# A minibinder against flavin-dependent thymidylate synthase

The binder covered an exposed strand edge and the neighbouring helices of a flavin-dependent thymidylate synthase from Bacillota, a surface where arginines lay among nonpolar and acidic side chains. All structures and binding effects described here were computed, and experiments might show otherwise.

Target sequence: MLLTWTPEPDLTVARAARLCYSPGGEAQVAEGMAQDEVCRLVARLWEAGHLSPFEHASFQFYVEGSRAMLAQLTRHRIASYSVQSLRYVTPDRPCYVLPPAFRKDPALREIYRSEMARAFGVYRRLLDEGAPPEDARMVLGQGVATRLVATFNARSLHNFFRLRCCRRAQWEIRRIAYDMLREVKRVAPALFERAGSPCESEGRCPEGALSCGRYRHLRRVPAGRGRRGPDPGHSDGDRLE

Starting binder, 72 residues: SPAVRDFDRIFNFQEENGLSDALVIIFENKGGDDDPDNVDLKIKFPTQEQADKFREFQKQLSFLRDRITVLS

Structure prediction before any mutation:
């Protein structure tokens, strides 16, 4: 959920960047920009790989997801995080993320649910025996849901979407990335017009031999503007020749 | 069990709507070991349109009908 952002983020970035590409000074910076001029300049920046002006716009999110997702999200170091601490907030009943792989198979789903219930019973017993909550929580699995607030600038968001919208990203953080992309496109359409995985934004895959092959499908079918859905392509490991 | 049947109905809805790995499903186990089917669900949909479609489908569920929070 997008909470707050730099006012007029497209214009804010374009105004800063115009100084780099024009001989003007204070008067030009103070002057407004038409949206079509903003879009053209932002497109030039992106195409040239000149993304440092994107750092002038920032976006704050509320995120809810598993501890496993949190461990991957916080690897994006050009961001600020405030995480709800299980050290100080002792849930009566912890919430768990149900992975897609366990949804179709009732036996796998029951194994997961049963272990989460068993682990919660141990957690409660440790608390009842006087264990500190920060130690007792260590018996809870990586599927425990957590809550955080995160702030990214538009440049770090582009890198985040490039890495996490890819089919090779873990499914949960990829879902969160697409939700964040949808929300920032609503408020900053010029900055994020070309955001997404390299196959969606550039028509190529940097994964090499580990590529899923989706970029080949997108290049063969004329793409409209904006993001494609996360539908998996089939990959047999073939490389673009 | 009634919960398992309703889970299977939810999963079929996911498949029929092309939402394979696009949903986030969070459960809260309220029953522990004694009542493992006593769960509440939070389901996050990729669009408001899909969330609204699921709210209409949700009326057809039995055991989980009133235990699901739908988000977008």
């Amino acid at each position: 959920m997008l909470l707050t952002w730099t006012p007029e983020p497209d214009l804010t970035v374009a105004r800063a960047a115009r100084l780099c590409y024009s001989p003007g000074g204070e008067a030009q910076v103070a002057e407004g920009m038409a949206q079509d001029e903003v879009c053209r300049l932002v497109a030039r920046l992106w195409e040239a790989g000149h993304l440092s002006p994107f750092e002038h716009a920032s976006f704050q999110f509320y995120v809810e997801g598993s501890r496993a997702m949190l461990a991957q999200l916080t690897r994006h170091r050009i961001a600020s995080y405030s995480v709800q601490s299980l050290r100080y907030v002792t849930p009566d009943r912890p919430c768990y993320v149900l992975p897609p792989a366990f949804r179709k198979d009732p036996a796998l789903r029951e194994i997961y649910r049963s272990e989460m219930a068993r682990a919660f019973g141990v957690y409660r017993r440790l608390l009842d025996e006087g264990a500190p909550p920060e130690d007792a929580r260590m018996v809870l699995g990586q599927g425990v849901a957590t809550r955080l607030v995160a702030t990214f600038n538009a440049r770090s968001l582009h890198n985040f979407f490039r890495l996490r919208c890819c089919r090779r990203a873990q499914w949960e953080i990829r879902r969160i990335a697409y939700d964040m992309l949808r929300e920032v496109k609503r408020v900053a359409p010029a900055l994020f017009e070309r955001a997404g995985s390299p196959c969606e934004s550039e028509g190529r895959c940097p994964e090499g031999a580990l590529s899923c092959g989706r970029y080949r499908h997108l290049r063969r079918v004329p793409a409209g503007r904006g993001r494609r859905g996360p539908d998996p392509g089939h990959s047999d490991g073939d490389r673009l020749e | 069990s009634p919960a398992v049947r309703d889970f299977d109905r939810i999963f079929n809805f996911q498949e029929e709507n092309g939402l394979s790995d696009a949903l986030v499903i969070i459960f809260e186990n309220k029953g522990g070991d004694d009542d493992p089917d006593n769960v509440d669900l939070k389901i996050k949909f990729p669009t408001q349109e899909q969330a609204d479609k699921f709210r209409e489908f949700q009326k057809q569920l039995s055991f989980l009908r009133d235990r699901i929070t739908v988000l977008s």

At the outset, the binder's first strand paired with the target edge, binder Ile25 with target Leu98 and binder Phe27 with target Tyr96. Its first helix lay against target Arg103, Lys104 and Arg109. Each round made replacements in the best binder so far, called the parent sequence.

1. After replacement of aspartate 21 to tryptophan and proline 46 to glutamine, the binder was predicted to hold the target about as tightly as the parent sequence. Both loop positions gave something up: a salt bridge to target Arg174 and packing against Arg175, respectively. Those contacts seemed dispensable here, and neither replacement was kept.

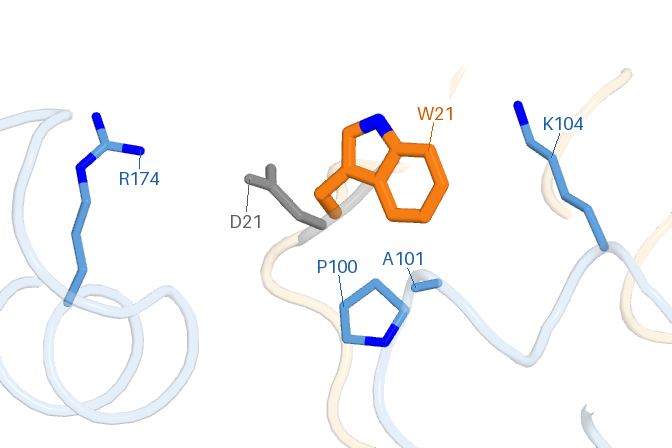
Aspartate 21 to tryptophan, with the old side chain gray, the new one orange, and target Pro100, Lys104 and Arg174 blue. Each close-up shows one of several predicted models, with close polar atoms joined by dashes; some don't hold up in repeat predictions, and the text doesn't count them.

2. The variant with valine 39 to glutamate and lysine 42 to tyrosine matched the parent sequence in computed binding. On the second strand, Glu39 gained a hydrogen bond to target Tyr96 and a salt bridge to Arg113, while position 42 traded its salt bridge with target Glu64 for a hydrogen bond. The binder shifted, and gains and losses may have cancelled. The parent sequence stood.

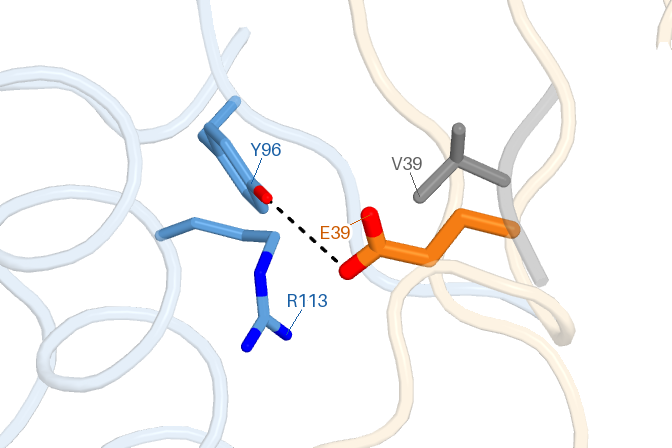
Valine 39 to glutamate, beside target Tyr96 and Arg113.

3. Modelling suggested that, with glutamate 28 to leucine and serine 72 to tryptophan, the binder gained a great deal of affinity. Glu28 had rested against target Arg93 and Cys95; Leu28 paired its backbone with target Pro94 and lay among Tyr96, Ala117 and Phe120, a patch suited to a nonpolar side chain. The first strand slipped by one residue, so that binder Val24 now paired with target Leu98. The terminal Trp72 leaned on target Arg182. Both replacements were kept.

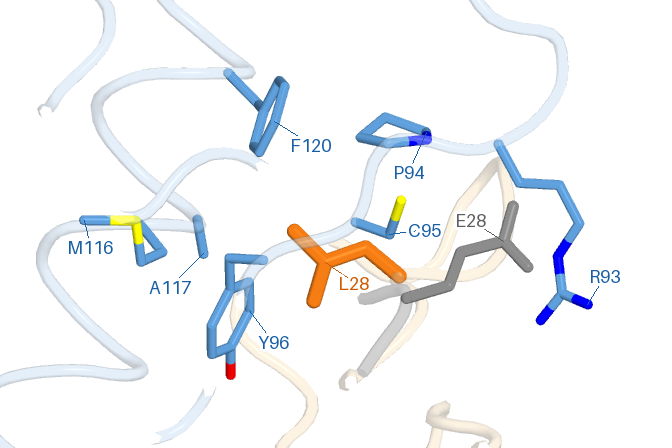
Glutamate 28 to leucine, with target Pro94, Tyr96, Ala117 and Phe120.

4. The form with aspartate 40 to proline and proline 46 to isoleucine gripped the target less tightly in the model and was dropped. Pro40 forfeited a salt bridge to target Arg93 and, lacking an amide hydrogen, may have disturbed the second strand. Ile46 only grazed target Arg175, where proline had packed. Either change could have been responsible.

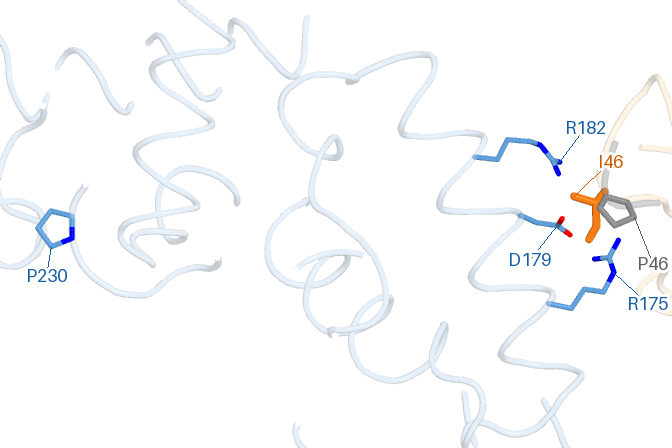
Proline 46 to isoleucine, near target Arg175, Asp179 and Arg182.

5. Alanine 22 to glycine and tryptophan 72 to serine left predicted binding about as tight. Gly22 retained the loop's backbone hydrogen bond to target Arg103, while Ser72 let go of target Arg182. This suggested that Leu28 had mattered more than the tryptophan in round 3. The parent sequence kept Ala22 and Trp72.

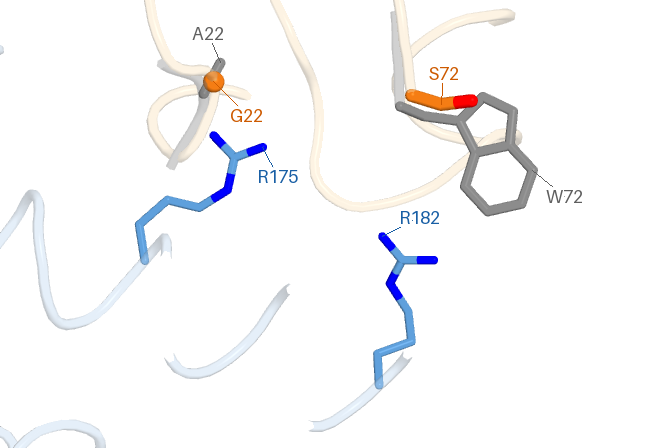
Alanine 22 to glycine and tryptophan 72 to serine, with target Arg175 and Arg182.

6. After phenylalanine 27 to tyrosine, the binder was predicted to hold on more tightly than the parent sequence. The first-strand ring still lay against target Arg93 and Cys95, and its new hydroxyl formed a hydrogen bond with Glu64, the likely source of the gain. Tyr27 was carried forward.

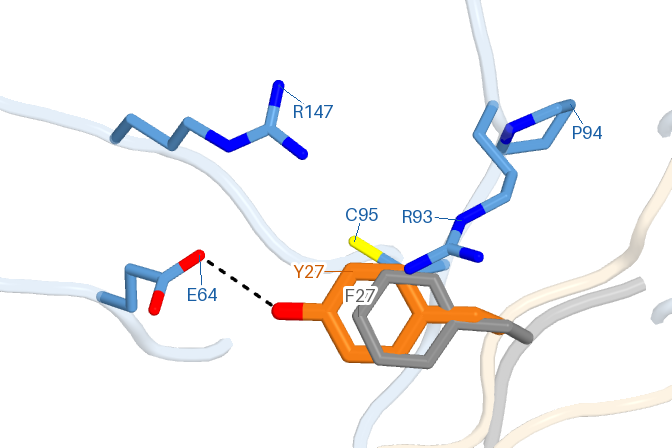
Phenylalanine 27 to tyrosine, with target Glu64, Arg93 and Cys95.

7. Set against the parent sequence, the variant with isoleucine 26 to valine and leucine 28 to methionine bound about equally in the model. Both strand residues kept their backbone pairing, Val26 still met target Tyr96, and Met28 covered target Tyr96, Ala117 and Phe120. Similar nonpolar side chains apparently sufficed, though neither was adopted.

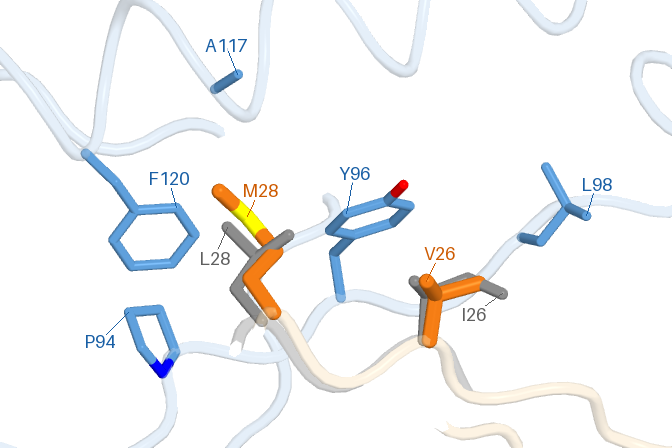
Leucine 28 to methionine and isoleucine 26 to valine, with target Tyr96, Leu98 and Phe120.

8. Modelling suggested that, with isoleucine 25 to methionine and leucine 28 to glutamate, the binder lost affinity. Met25 added contact with target Val97, and Glu28 bonded to target Tyr96 and Arg113 but withdrew from Phe120. Binder Tyr27 also lost its hydrogen bond. The new polar contacts perhaps failed to repay the cost of placing charge on a nonpolar patch. The pair was discarded.

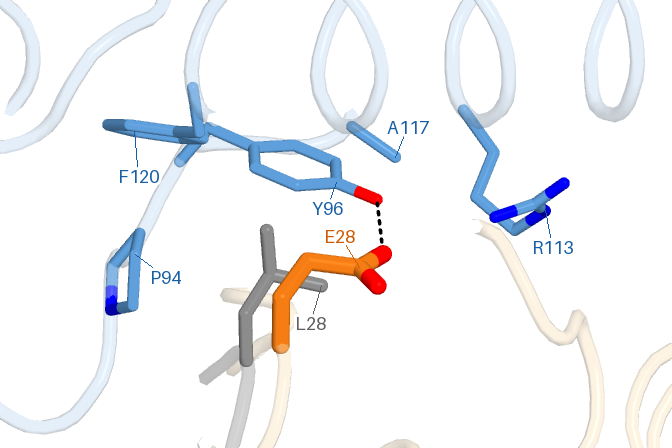
Leucine 28 to glutamate, with target Tyr96, Arg113 and Phe120.

9. The form with valine 24 to serine and proline 46 to arginine had a far weaker predicted grip and was set aside. Ser24 preserved the strand pairing but lost valine's packing against target Leu98 and Arg103. Arg46 kept proline's contacts, so the loss at position 24 seemed the likelier cause, although added positive charge near target Arg175 and Arg182 could have contributed.

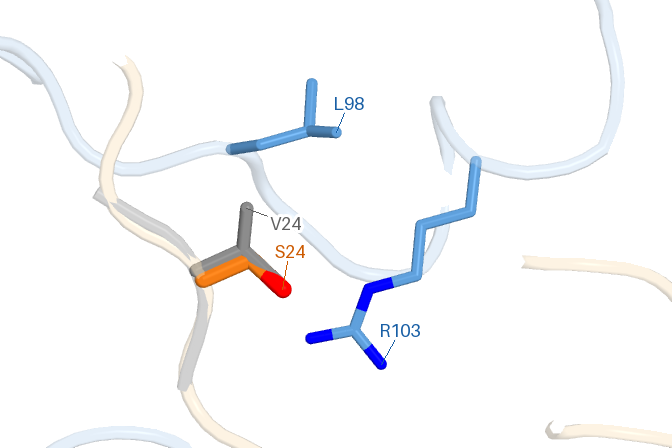
Valine 24 to serine, beside target Leu98 and Arg103.

10. Isoleucine 25 to methionine and glycine 31 to alanine left the binder with tighter expected binding. Met25 reached target Val97 as well as Glu64 and Cys95, and Ala31 brought a loop position with no lasting contact onto target Phe120 and Arg124. The added packing plausibly outweighed the loss of binder Tyr27's hydrogen bond. Both replacements were kept.

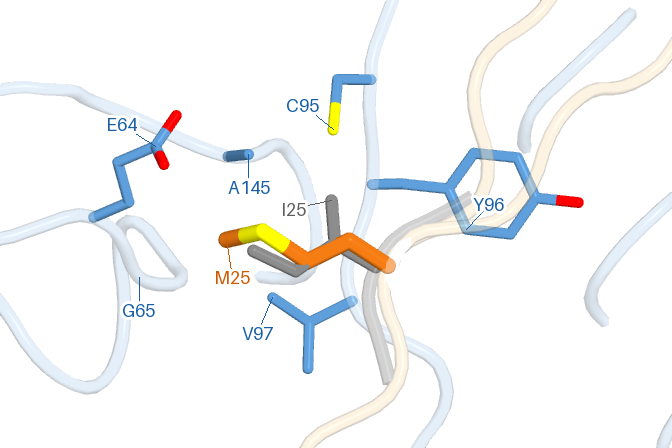
Isoleucine 25 to methionine, with target Glu64, Cys95 and Val97.

11. After methionine 25 to lysine and leucine 28 to aspartate, the modelled binder held on far more loosely than the parent sequence. Lys25 formed a salt bridge with target Glu64 but left Val97, and Asp28 abandoned target Tyr96, Ala117 and Phe120. As in round 8, an acid appeared a poor substitute for leucine. Neither replacement was kept.

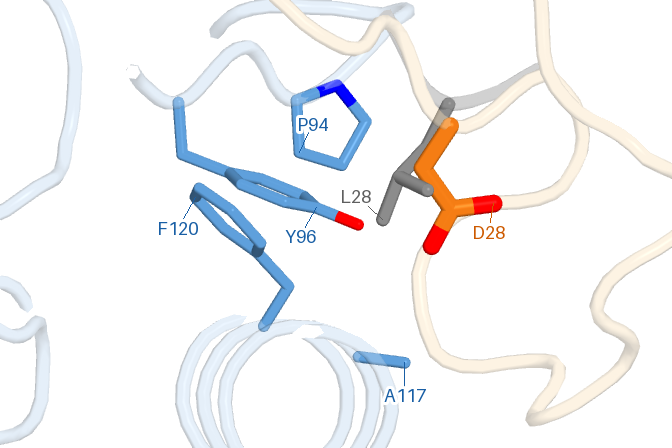
Leucine 28 to aspartate, with target Pro94, Tyr96, Ala117 and Phe120.

12. The variant with aspartate 21 to proline and alanine 31 to leucine was computed to bind far more weakly and was dropped. Asp21 had made a backbone hydrogen bond to target Arg175, and Ala31 had touched target Phe120 and Arg124. The variant could not be placed reliably on the target, so loop strain or crowding remained conjecture.

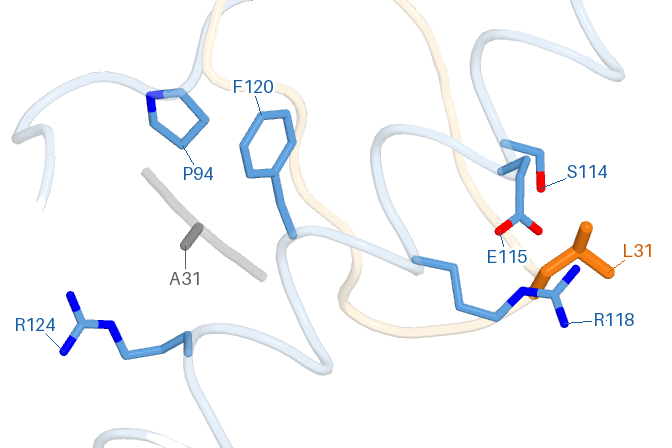
Alanine 31 to leucine, laid onto the parent sequence's pose, with target Pro94, Phe120 and Arg124.

13. Modelling suggested that valine 24 to aspartate and tyrosine 27 to tryptophan cost the binder much of its affinity. Trp27 kept the ring contacts with target Arg93 and Cys95. Asp24 gained a salt bridge to target Arg103 but no longer packed against it or Leu98, again implying a need for nonpolar contact there. The parent sequence stood.

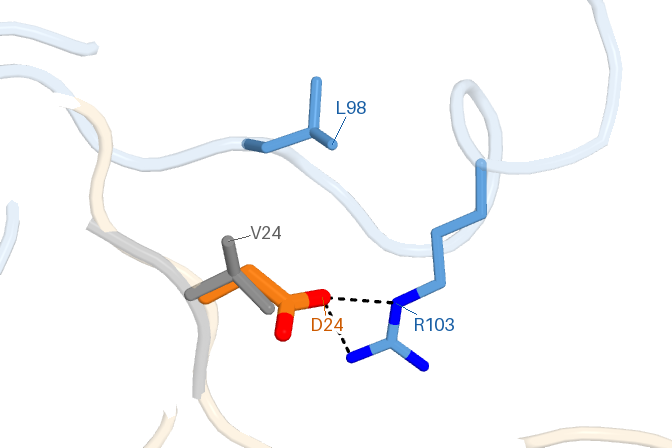
Valine 24 to aspartate, beside target Leu98 and Arg103.

14. The tyrosine 27 to phenylalanine form gripped the target about as tightly in the model. Either ring lay against target Arg93 and Cys95. The hydroxyl's bond to target Glu64 had disappeared in round 10, which may explain why its removal now cost little. Tyr27 stayed.

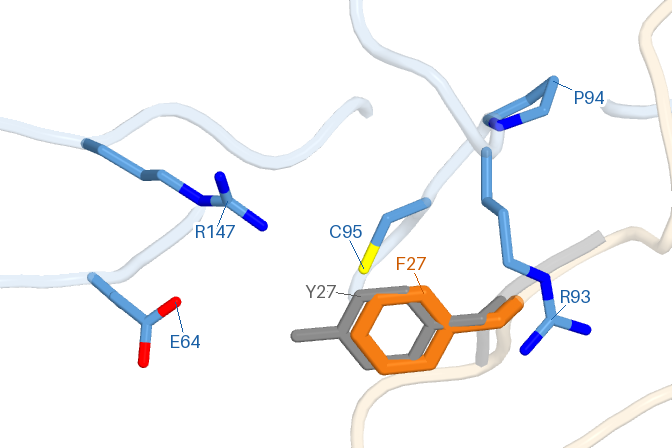
Tyrosine 27 to phenylalanine, with target Glu64, Arg93 and Cys95.

15. Phenylalanine 45 to tryptophan left predicted binding essentially unchanged and was not adopted. This second-strand position bonded to target Arg175 through its backbone in both forms, so a larger ring apparently had little to add.

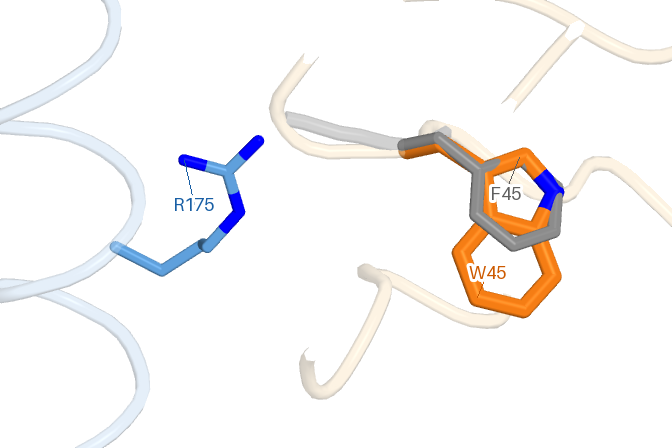
Phenylalanine 45 to tryptophan, near target Arg175.

16. After valine 4 to leucine and lysine 30 to aspartate, the binder was predicted to hold on far more loosely, and the pair was rejected. Position 4, in the first helix, only brushed the target before and after, while loop position 30 lost a faint contact with target Pro94. Target Arg93 switched its hydrogen bond from binder Leu28 to Asn29. These small changes did not explain so large a loss.

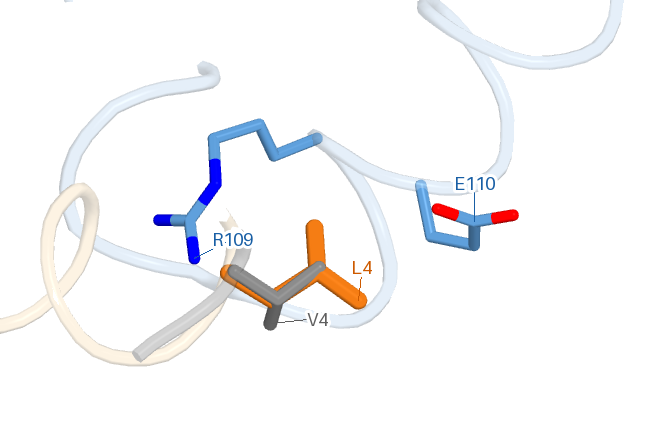
Valine 4 to leucine, near target Arg109 and Glu110.

17. Against the parent sequence, the variant with leucine 23 to histidine and alanine 31 to proline bound more tightly in the model. On the first strand, His23 kept leucine's contact with target Trp171, left Arg175, reached Val97 and formed a hydrogen bond with Glu172. Pro31 added target Pro94 to the loop's contacts with Phe120 and Arg124. Either could have helped, and both were kept.

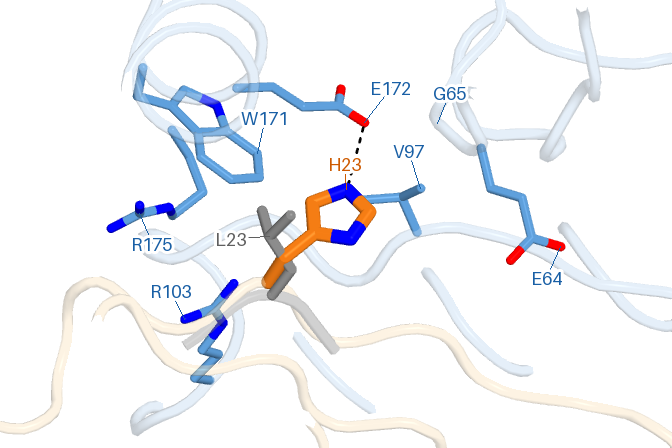
Leucine 23 to histidine, with target Val97, Trp171, Glu172 and Arg175.

The best design came from round 17 and was predicted to bind far more tightly than the start, with a confidently modelled interface. Its new residues were His23, Met25, Tyr27, Leu28, Pro31 and Trp72.

Final sequence: SPAVRDFDRIFNFQEENGLSDAHVMIYLNKPGDDDPDNVDLKIKFPTQEQADKFREFQKQLSFLRDRITVLW

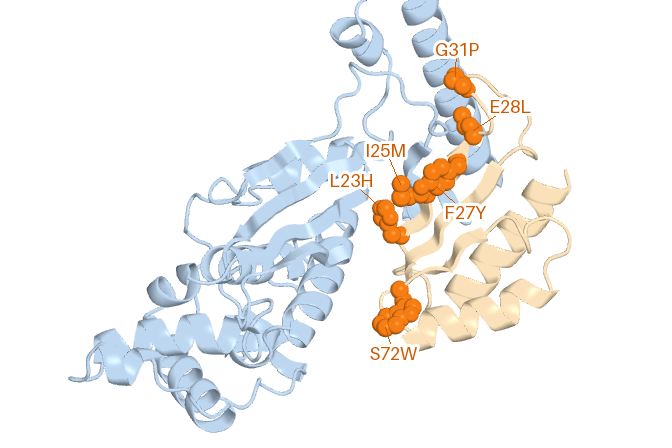
The final complex, with the target pale blue, the binder pale orange and side chains that differ from the start as orange spheres.

The predictions favored a binder whose residues 23 to 28 ran along the target edge from Pro94 to Leu98, combining backbone pairing with nonpolar packing. They favored valine at 24, against target Leu98 and Arg103, and leucine or methionine at 28, against target Tyr96 and its helical neighbours. Between these, methionine or isoleucine served at 25, isoleucine or valine at 26, and tyrosine or phenylalanine at 27, with tyrosine ahead when it reached target Glu64. Histidine at 23 and a compact alanine or proline at 31 accompanied further gains.

The predictions disfavored serine or aspartate at 24 and acids at 28, even where a salt bridge formed. Variants with proline at 21 or 40, aspartate at 30 or leucine at 31 also fared poorly, although each of these cautions rested on paired replacements.